# Interface mutations in an antibody Fv modelled against a quinoa protein

The target was a reverse transcriptase RNase H-like domain-containing protein from Chenopodium quinoa.

Target sequence, possibly a single domain: MTPPLLSKTADGKSLQLYLAVSTQAVSAVLAREAESQQLPVYYISKTLLSVETRYSSLEKLVLALVVASRKIRHYFETHPIVVKTNYSVKVVLRRPELTG

Starting Fv, numbered sequentially along each chain: VH: DVQLQESGPSLVKPSQTLSLTCSVTGDSVTGSQWSWIRKFPGNRLEYMGYVMHSNFRFYNPSLKSRISITRDTSKNQYYLDLNSVTTEDTATYYCANLLDDYWGQGTLVTVSA VL: DIVLTQSPATLSVTPGNSVSLSCRASQSVGTNLHWYQQKSHESPRLLIKAASTRESGIPSRFSGSGSGTDFTLSINSVETEDFGMYFCQQRNSHPVTFGGGTKLEIK

Modelled complex:
């Protein structure tokens, strides 16, 4: 049985959102695949506020996703977004509201 | 404490491949972003690129197809390969993590016949 | 590429005096502008992140200001250990780029 896909009705091809988190910062890279390569489309970086540096890694990942969804809302509204992290869990998002 | 240490040859002949290793202790190369940066004679700094999870890689277009940055998570190391070097690739090479601002000590690589 | 232009190229100063170093970006980088110090035979050392946030362990005589395209690093009452190279760096756009540097030297 195939589970439902969040991105079934997307207007364009899937984009990949690579999230990186550290003690002091988060980043997000929106990429598209071309000829077996990942090509960056957009880059977001945020230096963490003092209170945010004490978040868990998962909390920082959520923060990175929220920041990205707001900055690149157009892409989230027009493409399926496959979120890539160094955790085992993958998430496909269609709309920024799902992060909010 | 996180430490980054470059290793590799100090002399490379033109047209060869420059290969460097960054050994990381105190943090895992499975997360974050792991970069190579070089400083030319005359103090010009150039960001070369990075590798991160899922083996996503970014390379500075100025290096065209000559650059490869890879990692070995079992050894907690990441690598620079720069193909077809010329004397203009003579520089001090740093491994670095710019998200948490860790830098290696740097290693001078001279490209000379 | 975003070009970062630092001025002046060299600053000669007597210890105890204050200085300001300029970095101008060819297009807006928001607050994604960082300042590094590099002394001879050492790695770059982060001083100021995100335009104005001092890195842990950096003396309070260092401060940063600016946003968009114009940024300043200020050193109040320069000390002898402050001499060396200073670089700005932007992380707003790929690739990351650095300014050409300002050499701070003893007068």
């Amino acid at each position: 049985m195939t589970p439902p896909l969040l991105s079934k009705t997307a207007d364009g091809k899937s984009l990949q959102l690579y999230l990186a988190v550290s003690t002091q910062a988060v980043s997000a890279v929106l990429a598209r695949e071309a000829e077996s390569q990942q090509l960056p489309v957009y880059y977001i970086s945020k230096t963490l506020l003092s209170v945010e540096t004490r978040y868990s890694s998962l909390e920082k990942l959520v923060l990175a996703l929220v920041v990205a969804s707001r900055k690149i809302r157009h892409y989230f509204e027009t493409h399926p977004i496959v979120v890539k992290t160094n955790y085992s869990v993958k998430v496909v998002l269609r709309r920024p509201e799902l992060t909010g | 404490d996180v430490q980054l240490q470059e290793s590799g040859p100090s002399l490379v002949k033109p047209s060869q491949t420059l290969s460097l290793t960054c050994s990381v202790t105190g943090d895992s190369v499975t997360g974050s972003q792991w970069s190579w940066i070089r400083k030319f004679p005359g103090n010009r700094l150039e960001y070369m690129g990075y590798v991160m999870h899922s083996n996503f890689r970014f390379y500075n277009p100025s290096l065209k197809s000559r650059i490869s940055i890879t990692r070995d998570t079992s050894k907690n190391q990441y690598y620079l390969d720069l193909n077809s070097v010329t004397t203009e690739d003579t520089a001090t090479y740093y491994c670095a993590n710019l998200l948490d601002d860790y830098w290696g000590q740097g290693t001078l690589v001279t490209v000379s016949a | 590429d975003i070009v970062l232009t630092q001025s002046p190229a060299t600053l000669s100063v007597t210890p105890g005096n204050s200085v300001s170093l300029s970095c101008r970006a060819s297009q807006s980088v928001g607050t994604n502008l960082h300042w590094y110090q590099q002394k001879s035979h050492e790695s770059p050392r982060l001083l100021i992140k995100a335009a104005s946030t001092r890195e842990s362990g950096i003396p309070s005589r260092f401060s940063g200001s600016g946003s968009g395209t114009d940024f300043t690093l200020s050193i109040n009452s320069v000390e002898t250990e402050d001499f060396g190279m200073y670089f700005c760096q932007q992380r707003n756009s790929h690739p990351v780029t650095f300014g050409g540097g300002t050499k701070l030297e003893i007068k």

All structures and binding outcomes were computed, and none was measured experimentally.

## Trial 1. Light-chain R91L + H94N

In the starting design, the first running best, light-chain R91 grazed target Y43 and S45, and H94 rested against Y43. In the R91L + H94N variant, predicted recognition of the target was poorer, and neither mutation was kept. L91 made a backbone hydrogen bond to target S45 and N94 still met Y43, but heavy-chain L99 lost its backbone bond to target S22. These exchanges did not clearly explain the decline.

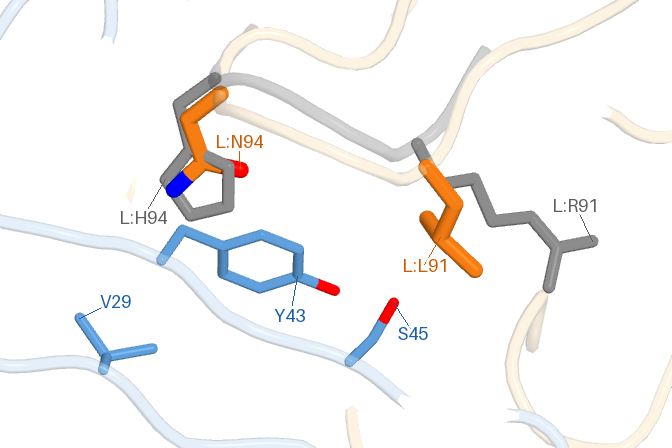
Light-chain R91L + H94N near target V29, Y43 and S45, with old side chains gray, new ones orange and target residues blue. The close-ups each come from a single predicted structure, whose polar contacts are dashed; the discussion ignores those that don't recur across predictions.

## Trial 2. Heavy-chain H53D + light-chain T53V

Heavy-chain H53, in CDR-H2, hydrogen-bonded to the target L19 backbone and lay against K84, T85 and N86. Light-chain T53 had no steady contact. By the model's reckoning, the variant was a weaker binder than the running best and was dropped. D53 made only a hydrogen bond to target N86, while V53 stayed unengaged. The short carboxylate probably could not replace the imidazole's broad contact, even near a lysine.

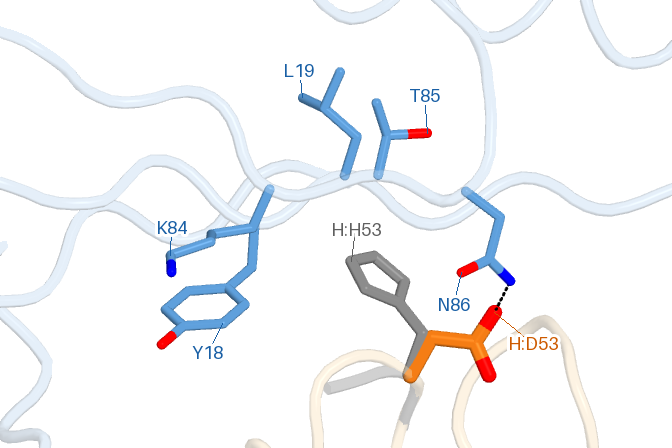
Heavy-chain H53D near target L19, K84, T85 and N86.

## Trial 3. Heavy-chain S54V + light-chain A50H

Heavy-chain S54 touched target Y18, and light-chain A50 touched target T47. The variant was predicted to perform about like the running best, which was retained. V54 lost steady contact, whereas H50 hydrogen-bonded to T47. Heavy-chain Q33 left target A20 and switched its hydrogen bond from S27 to Y43. Gains and losses may have cancelled.

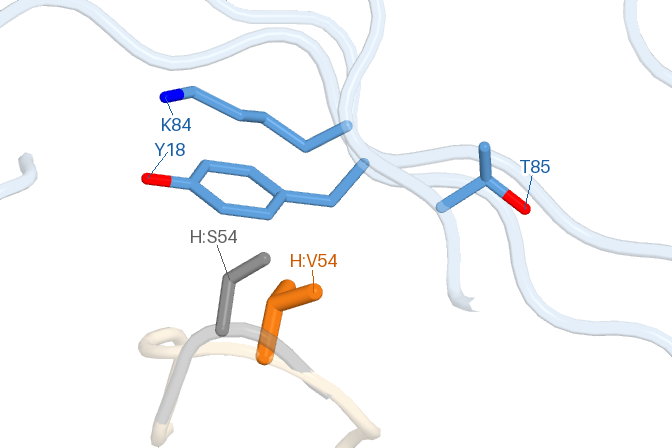
Heavy-chain S54V near target Y18, K84 and T85.

## Trial 4. Heavy-chain Q33F + light-chain H94Q

Heavy-chain Q33, in CDR-H1, contacted target A20 and hydrogen-bonded to S27, while light-chain H94 met target Y43. Engineered into the running best, the mutations roughly preserved predicted binding and were not adopted. F33 spread across target A20, S27, V29 and Y43, and Q94 touched L6 as well as Y43. Wider packing on the target's strands may have offset the lost hydrogen bond.

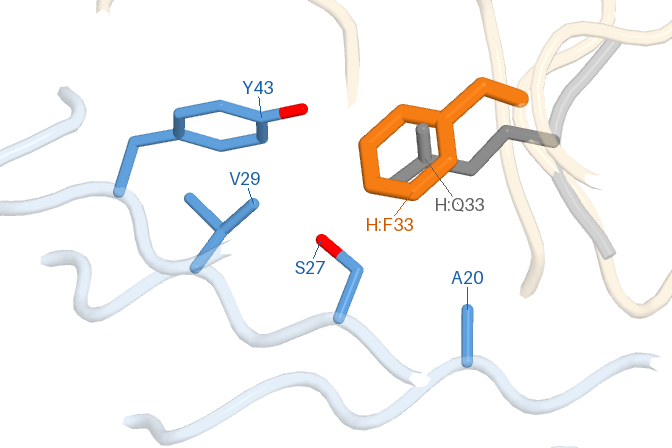
Heavy-chain Q33F near target A20, S27, V29 and Y43.

## Trial 5. Light-chain R91Q + H94Q

In CDR-L3, R91 lay at the margin of target Y43 and S45, and H94 leaned on Y43. In the R91Q + H94Q variant, predicted recognition was better, and it became the running best. The glutamines kept much the same contacts. Heavy-chain D100 gained a hydrogen bond to target T23, while L99 lost its packing against S22. Removing a charge that lacked an acidic target partner may have helped, but the neutral L91 had appeared in a poorer variant, so charge alone was an incomplete explanation.

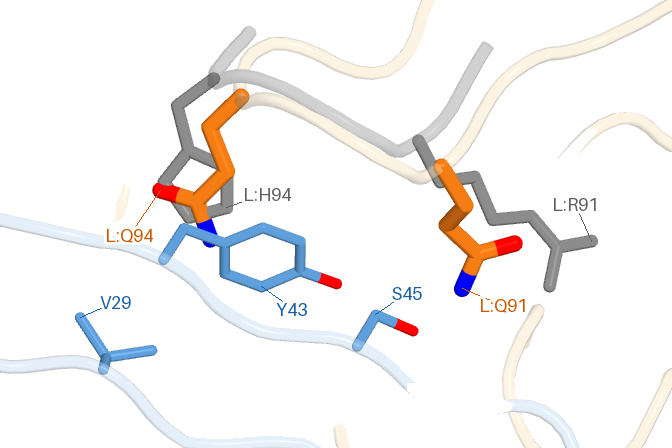
Light-chain R91Q + H94Q near target V29, Y43 and S45.

## Trial 6. Heavy-chain G31P + S32D

In CDR-H1, G31 brushed target N86, and S32 skirted A20, V21 and S22. The model rated the variant a weaker binder than the running best, and it was discarded. P31 grazed target V21 and S22, while D32 contacted A20 and hydrogen-bonded to N86 and the V21 backbone. However, heavy-chain H53 lost target L19 and K84, and Q33 lost A20. The new bonds apparently came at the expense of more useful neighbouring contacts.

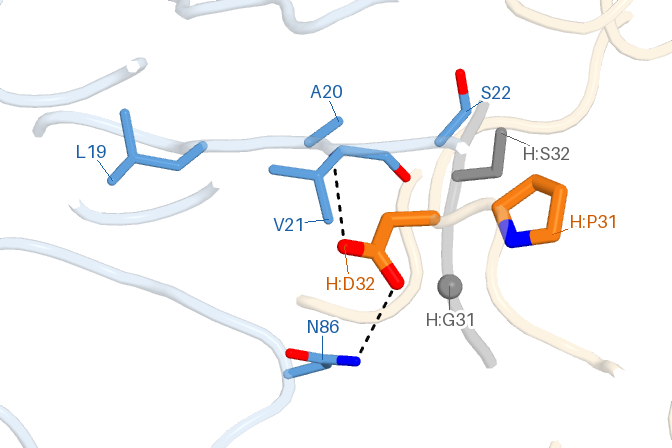
Heavy-chain G31P + S32D near target A20, V21, S22 and N86.

## Trial 7. Heavy-chain M52F + light-chain A50Y

Heavy-chain M52 lay across target Y18 and A20, and light-chain A50 sat against target T47. The variant was predicted to underperform the running best by a wide margin and was rejected. It could not be placed reliably on the target. Either rigid ring may have crowded its site, although position 50 of the light chain had accommodated histidine.

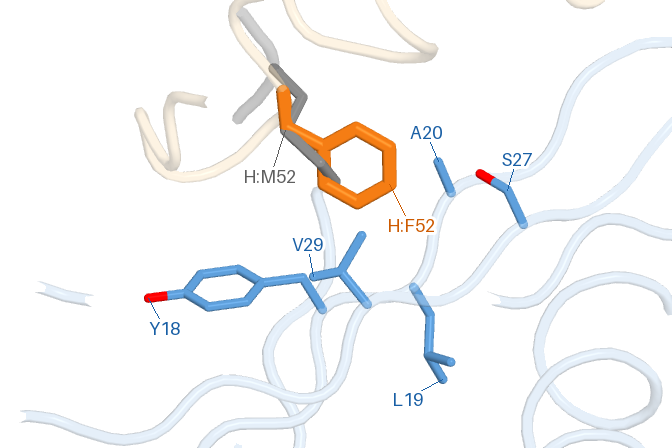
Heavy-chain M52F near target Y18, A20, S27 and V29.

## Trial 8. Heavy-chain M52I + H53D

Together, M52 and H53 covered the target strand from Y18 to A20, and H53 also reached K84, T85 and N86. Introduced into the running best, the mutations greatly loosened predicted binding and were not kept. No dependable binding geometry emerged. Branched isoleucine may have fitted less well than flexible methionine, compounding the contact losses seen earlier with D53.

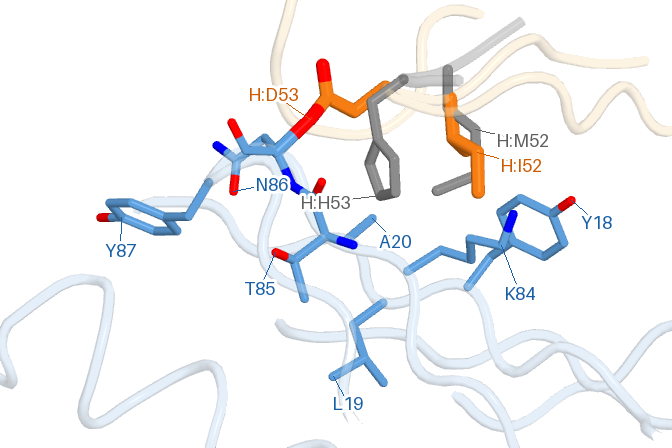
Heavy-chain M52I + H53D near target Y18, L19, A20, K84, T85 and N86.

## Trial 9. Heavy-chain Y50W + light-chain K49H

Heavy-chain Y50 only grazed target V29 and Y43. Light-chain K49, a framework residue, hydrogen-bonded to target Q24 and touched T47. Predicted recognition was much poorer in this variant, so the running best stood. W50 settled against V29, and H49 kept T47 but lost Q24. Backbone-mediated bonds between heavy-chain L99 and target S22, and between light-chain N32 and target S45, also disappeared. Histidine probably lacked lysine's reach, and the bulky indole may have shifted the interface.

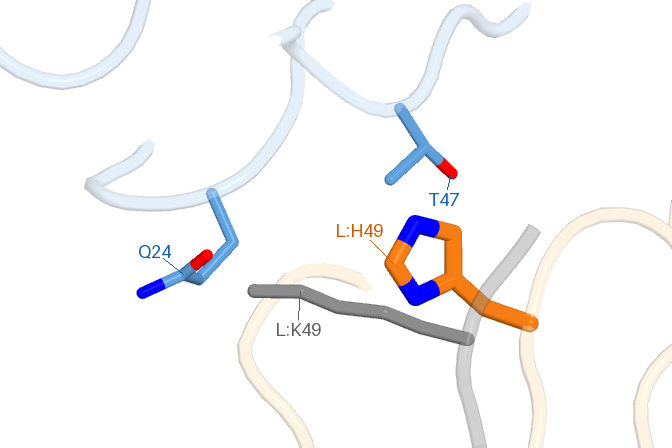
Light-chain K49H near target Q24 and T47.

## Trial 10. Heavy-chain T30S + light-chain N32D

Heavy-chain T30 was marginally in contact with target N86, and light-chain N32 hydrogen-bonded to the target S45 backbone. By the model's estimate, the variant bound more weakly than the running best and was set aside. S30 remained peripheral, D32 lost the hydrogen bond, and light-chain A50 lost target T47. Asparagine can donate a hydrogen bond to a backbone carbonyl and charged aspartate cannot, which offered a plausible explanation.

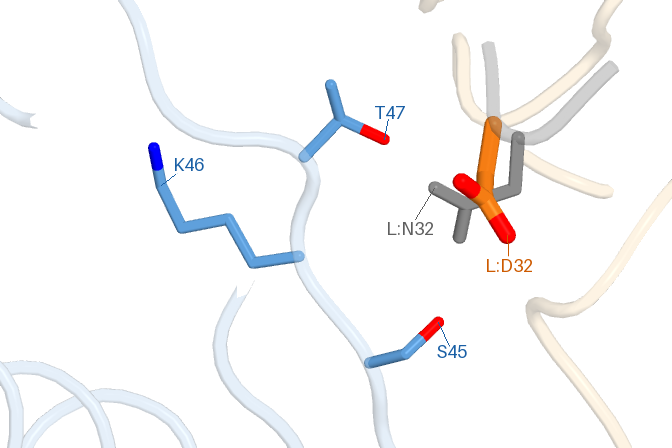
Light-chain N32D near target S45, K46 and T47.

## Trial 11. Heavy-chain S32N + Y50F

S32 lightly touched target A20, V21 and S22, as Y50 did V29 and Y43. The variant was predicted to outperform the running best and replaced it. Both new residues stayed marginal. Heavy-chain L99 and D100 gained packing against target S22 and T23, respectively, while each gave up a hydrogen bond. The same shift had accompanied the weaker variant of trial 10, so the contacts did not explain the gain, and neither mutation could be credited alone.

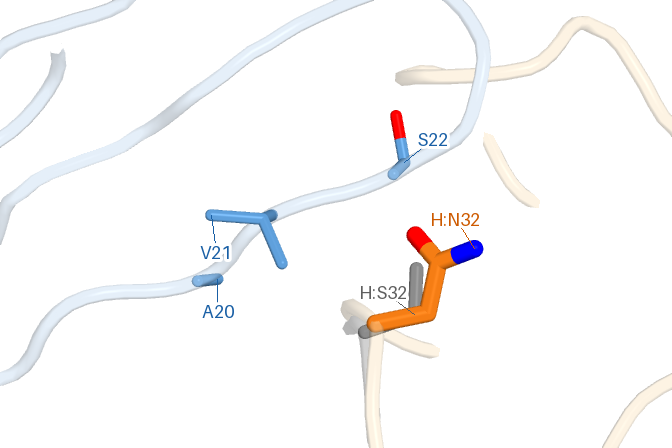
Heavy-chain S32N near target A20, V21 and S22.

## Trial 12. Heavy-chain T30V + S54T

T30 sat at the fringe of target N86, and S54 lay against Y18. Built into the running best, the mutations sharply weakened predicted binding and were abandoned. V30 grazed target V21 and N86, T54 touched Y18 and T85, and light-chain S93 reached target P4. These added contacts left the decline unexplained. Branching at position 54 was not a sufficient reason, since valine had been tolerated there.

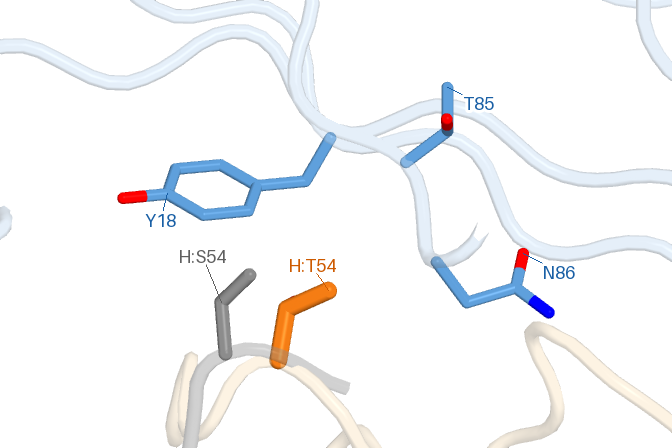
Heavy-chain S54T near target Y18, T85 and N86.

## Trial 13. Heavy-chain F50L + D100E

F50 bordered target V29 and Y43. D100, in CDR-H3, nestled against the target S22–Q24 loop, hydrogen-bonding to S22 and the backbone of T23 and Q24. In the F50L + D100E variant, predicted recognition was far poorer, and the running best was unchanged. Its placement was too uncertain to assign contacts. Glutamate's extra methylene may have pushed the carboxylate out of register with the loop, though losing the ring at position 50 could also have mattered.

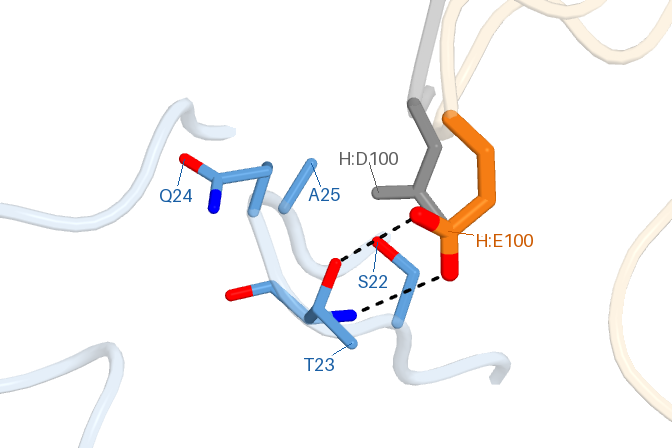
Heavy-chain D100E near target S22, T23, Q24 and A25.

## Trial 14. Heavy-chain F56L + light-chain N32H

Heavy-chain F56, in CDR-H2, covered target Y18, V29, A31 and Q38, and light-chain N32 bonded to the target S45 backbone. The model judged the variant a weaker binder than the running best, and it was not retained. H32 preserved the hydrogen bond, but L56 reached only Y18 and V29, and heavy-chain Q33 lost target A20. Leucine was probably too small to cover this largely hydrophobic patch.

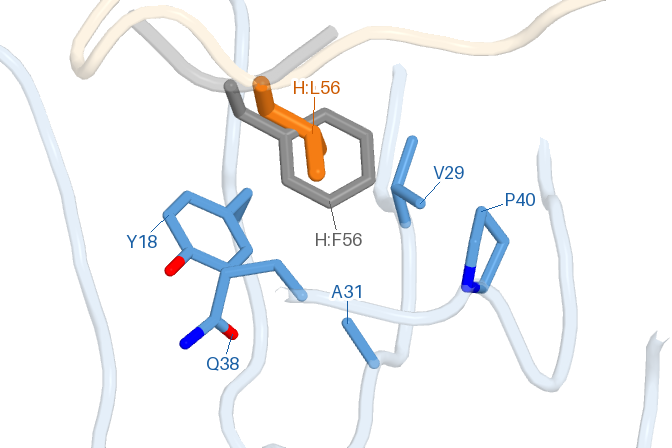
Heavy-chain F56L near target Y18, V29, A31 and Q38.

## Trial 15. Heavy-chain S54N + F56N

S54 and F56 both touched target Y18, with F56 extending to V29, A31 and Q38. The variant was predicted to fall far below the running best and was dropped. The model found no trustworthy arrangement of the complex. A small polar amide at position 56 probably suited the patch even less than leucine, although S54N may have contributed.

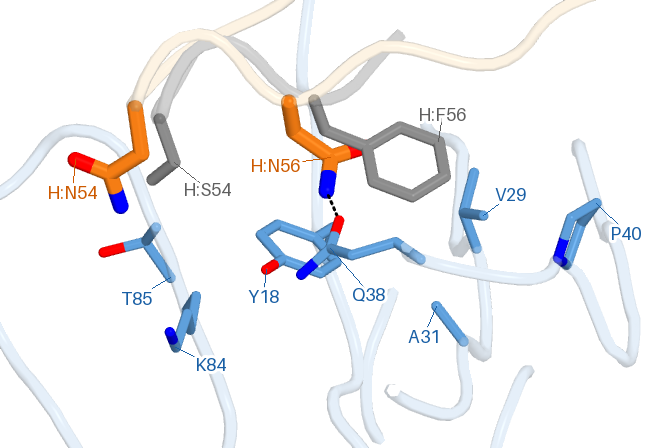
Heavy-chain S54N + F56N near target Y18, V29, A31 and Q38.

## Trial 16. Heavy-chain Q33F + H53D

Q33 engaged target A20 and S27, and H53 bridged the L19 backbone and K84–N86. Added to the running best, the mutations greatly reduced predicted binding and were rejected. The bound orientation was uncertain. F33 had been tolerated in an earlier background, whereas D53 had appeared only in poorer variants, making H53D the likelier cause. Losing the hydrogen bonds to S27 and L19 together may have deepened the effect.

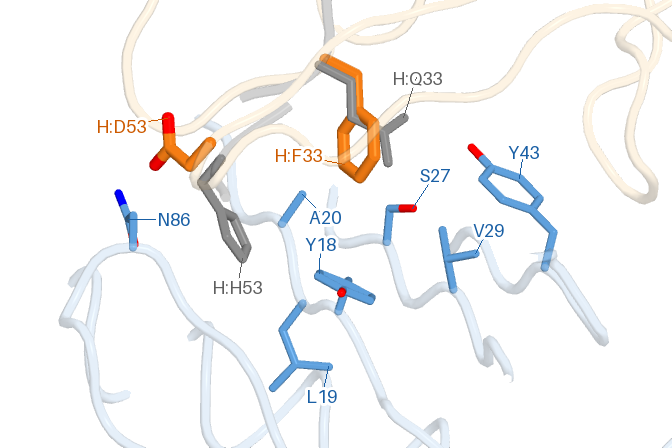
Heavy-chain Q33F + H53D, laid onto the earlier design's pose, near target L19, A20, S27, Y43 and N86.

## Trial 17. Heavy-chain H53W + D100W

H53 held target L19 and K84–N86, while D100 held the S22–Q24 loop. In the H53W + D100W variant, predicted recognition was much poorer, and neither mutation was kept. No reliable complex was obtained. Tryptophan may have been too bulky at either site, and it could not reproduce aspartate's role as a hydrogen-bond acceptor.

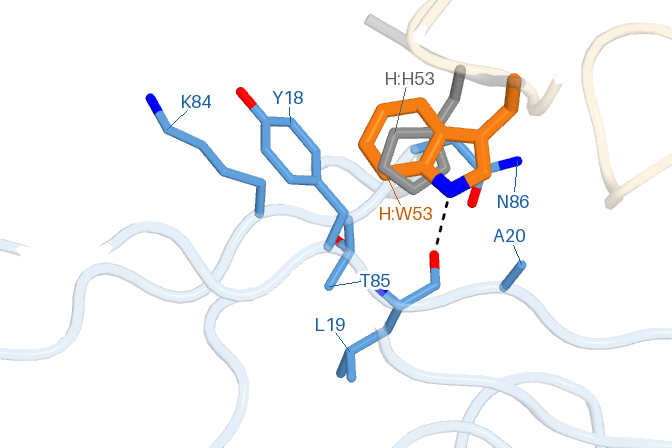
Heavy-chain H53W near target L19, K84, T85 and N86.

## Final design and target preferences

The best design came from trial 11 and carried heavy-chain S32N + Y50F and light-chain R91Q + H94Q. It was predicted to bind far better than the starting design, with moderate confidence in the modelled interface.

Final sequence: VH: DVQLQESGPSLVKPSQTLSLTCSVTGDSVTGNQWSWIRKFPGNRLEYMGFVMHSNFRFYNPSLKSRISITRDTSKNQYYLDLNSVTTEDTATYYCANLLDDYWGQGTLVTVSA VL: DIVLTQSPATLSVTPGNSVSLSCRASQSVGTNLHWYQQKSHESPRLLIKAASTRESGIPSRFSGSGSGTDFTLSINSVETEDFGMYFCQQQNSQPVTFGGGTKLEIK

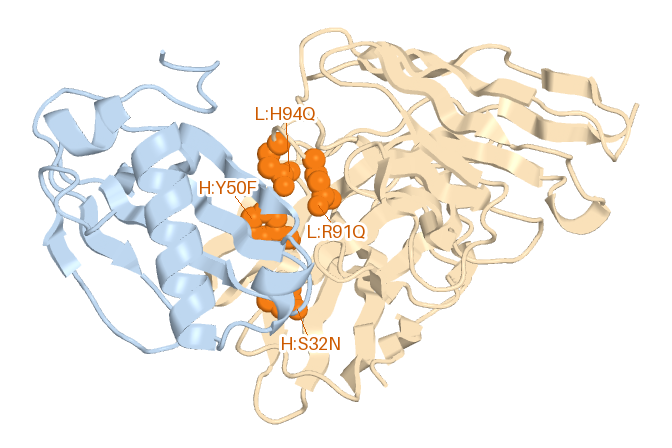
The final complex, with the target pale blue, the binder pale orange and side chains that differ from the start as orange spheres.

Because mutations were made in pairs, preferences at individual positions remained inferences. On the target's strands, the predictions favored flexible, hydrophobic heavy-chain M52 against Y18 and A20, and aromatic F56 over Y18, V29, A31 and Q38. Heavy-chain F58, against target P40, and L99, against S22 and A25, also supported the interface but were never varied.

Elsewhere they favored polar side chains of the right length. These were heavy-chain H53 between the target L19 backbone and K84–N86, heavy-chain D100 at the target S22–Q24 loop, light-chain K49 reaching target Q24, and a donor such as light-chain N32 for the target S45 backbone. Heavy-chain position 33 accepted glutamine or, in one pairing, phenylalanine.

The predicted gains came from moderate changes around these anchors: glutamines at light-chain 91 and 94, and asparagine and phenylalanine at heavy-chain 32 and 50. The predictions argued against replacing heavy-chain M52, H53 or D100, shrinking F56, introducing aspartate at position 32 of either chain, or adding bulk and new contacts at the expense of existing ones.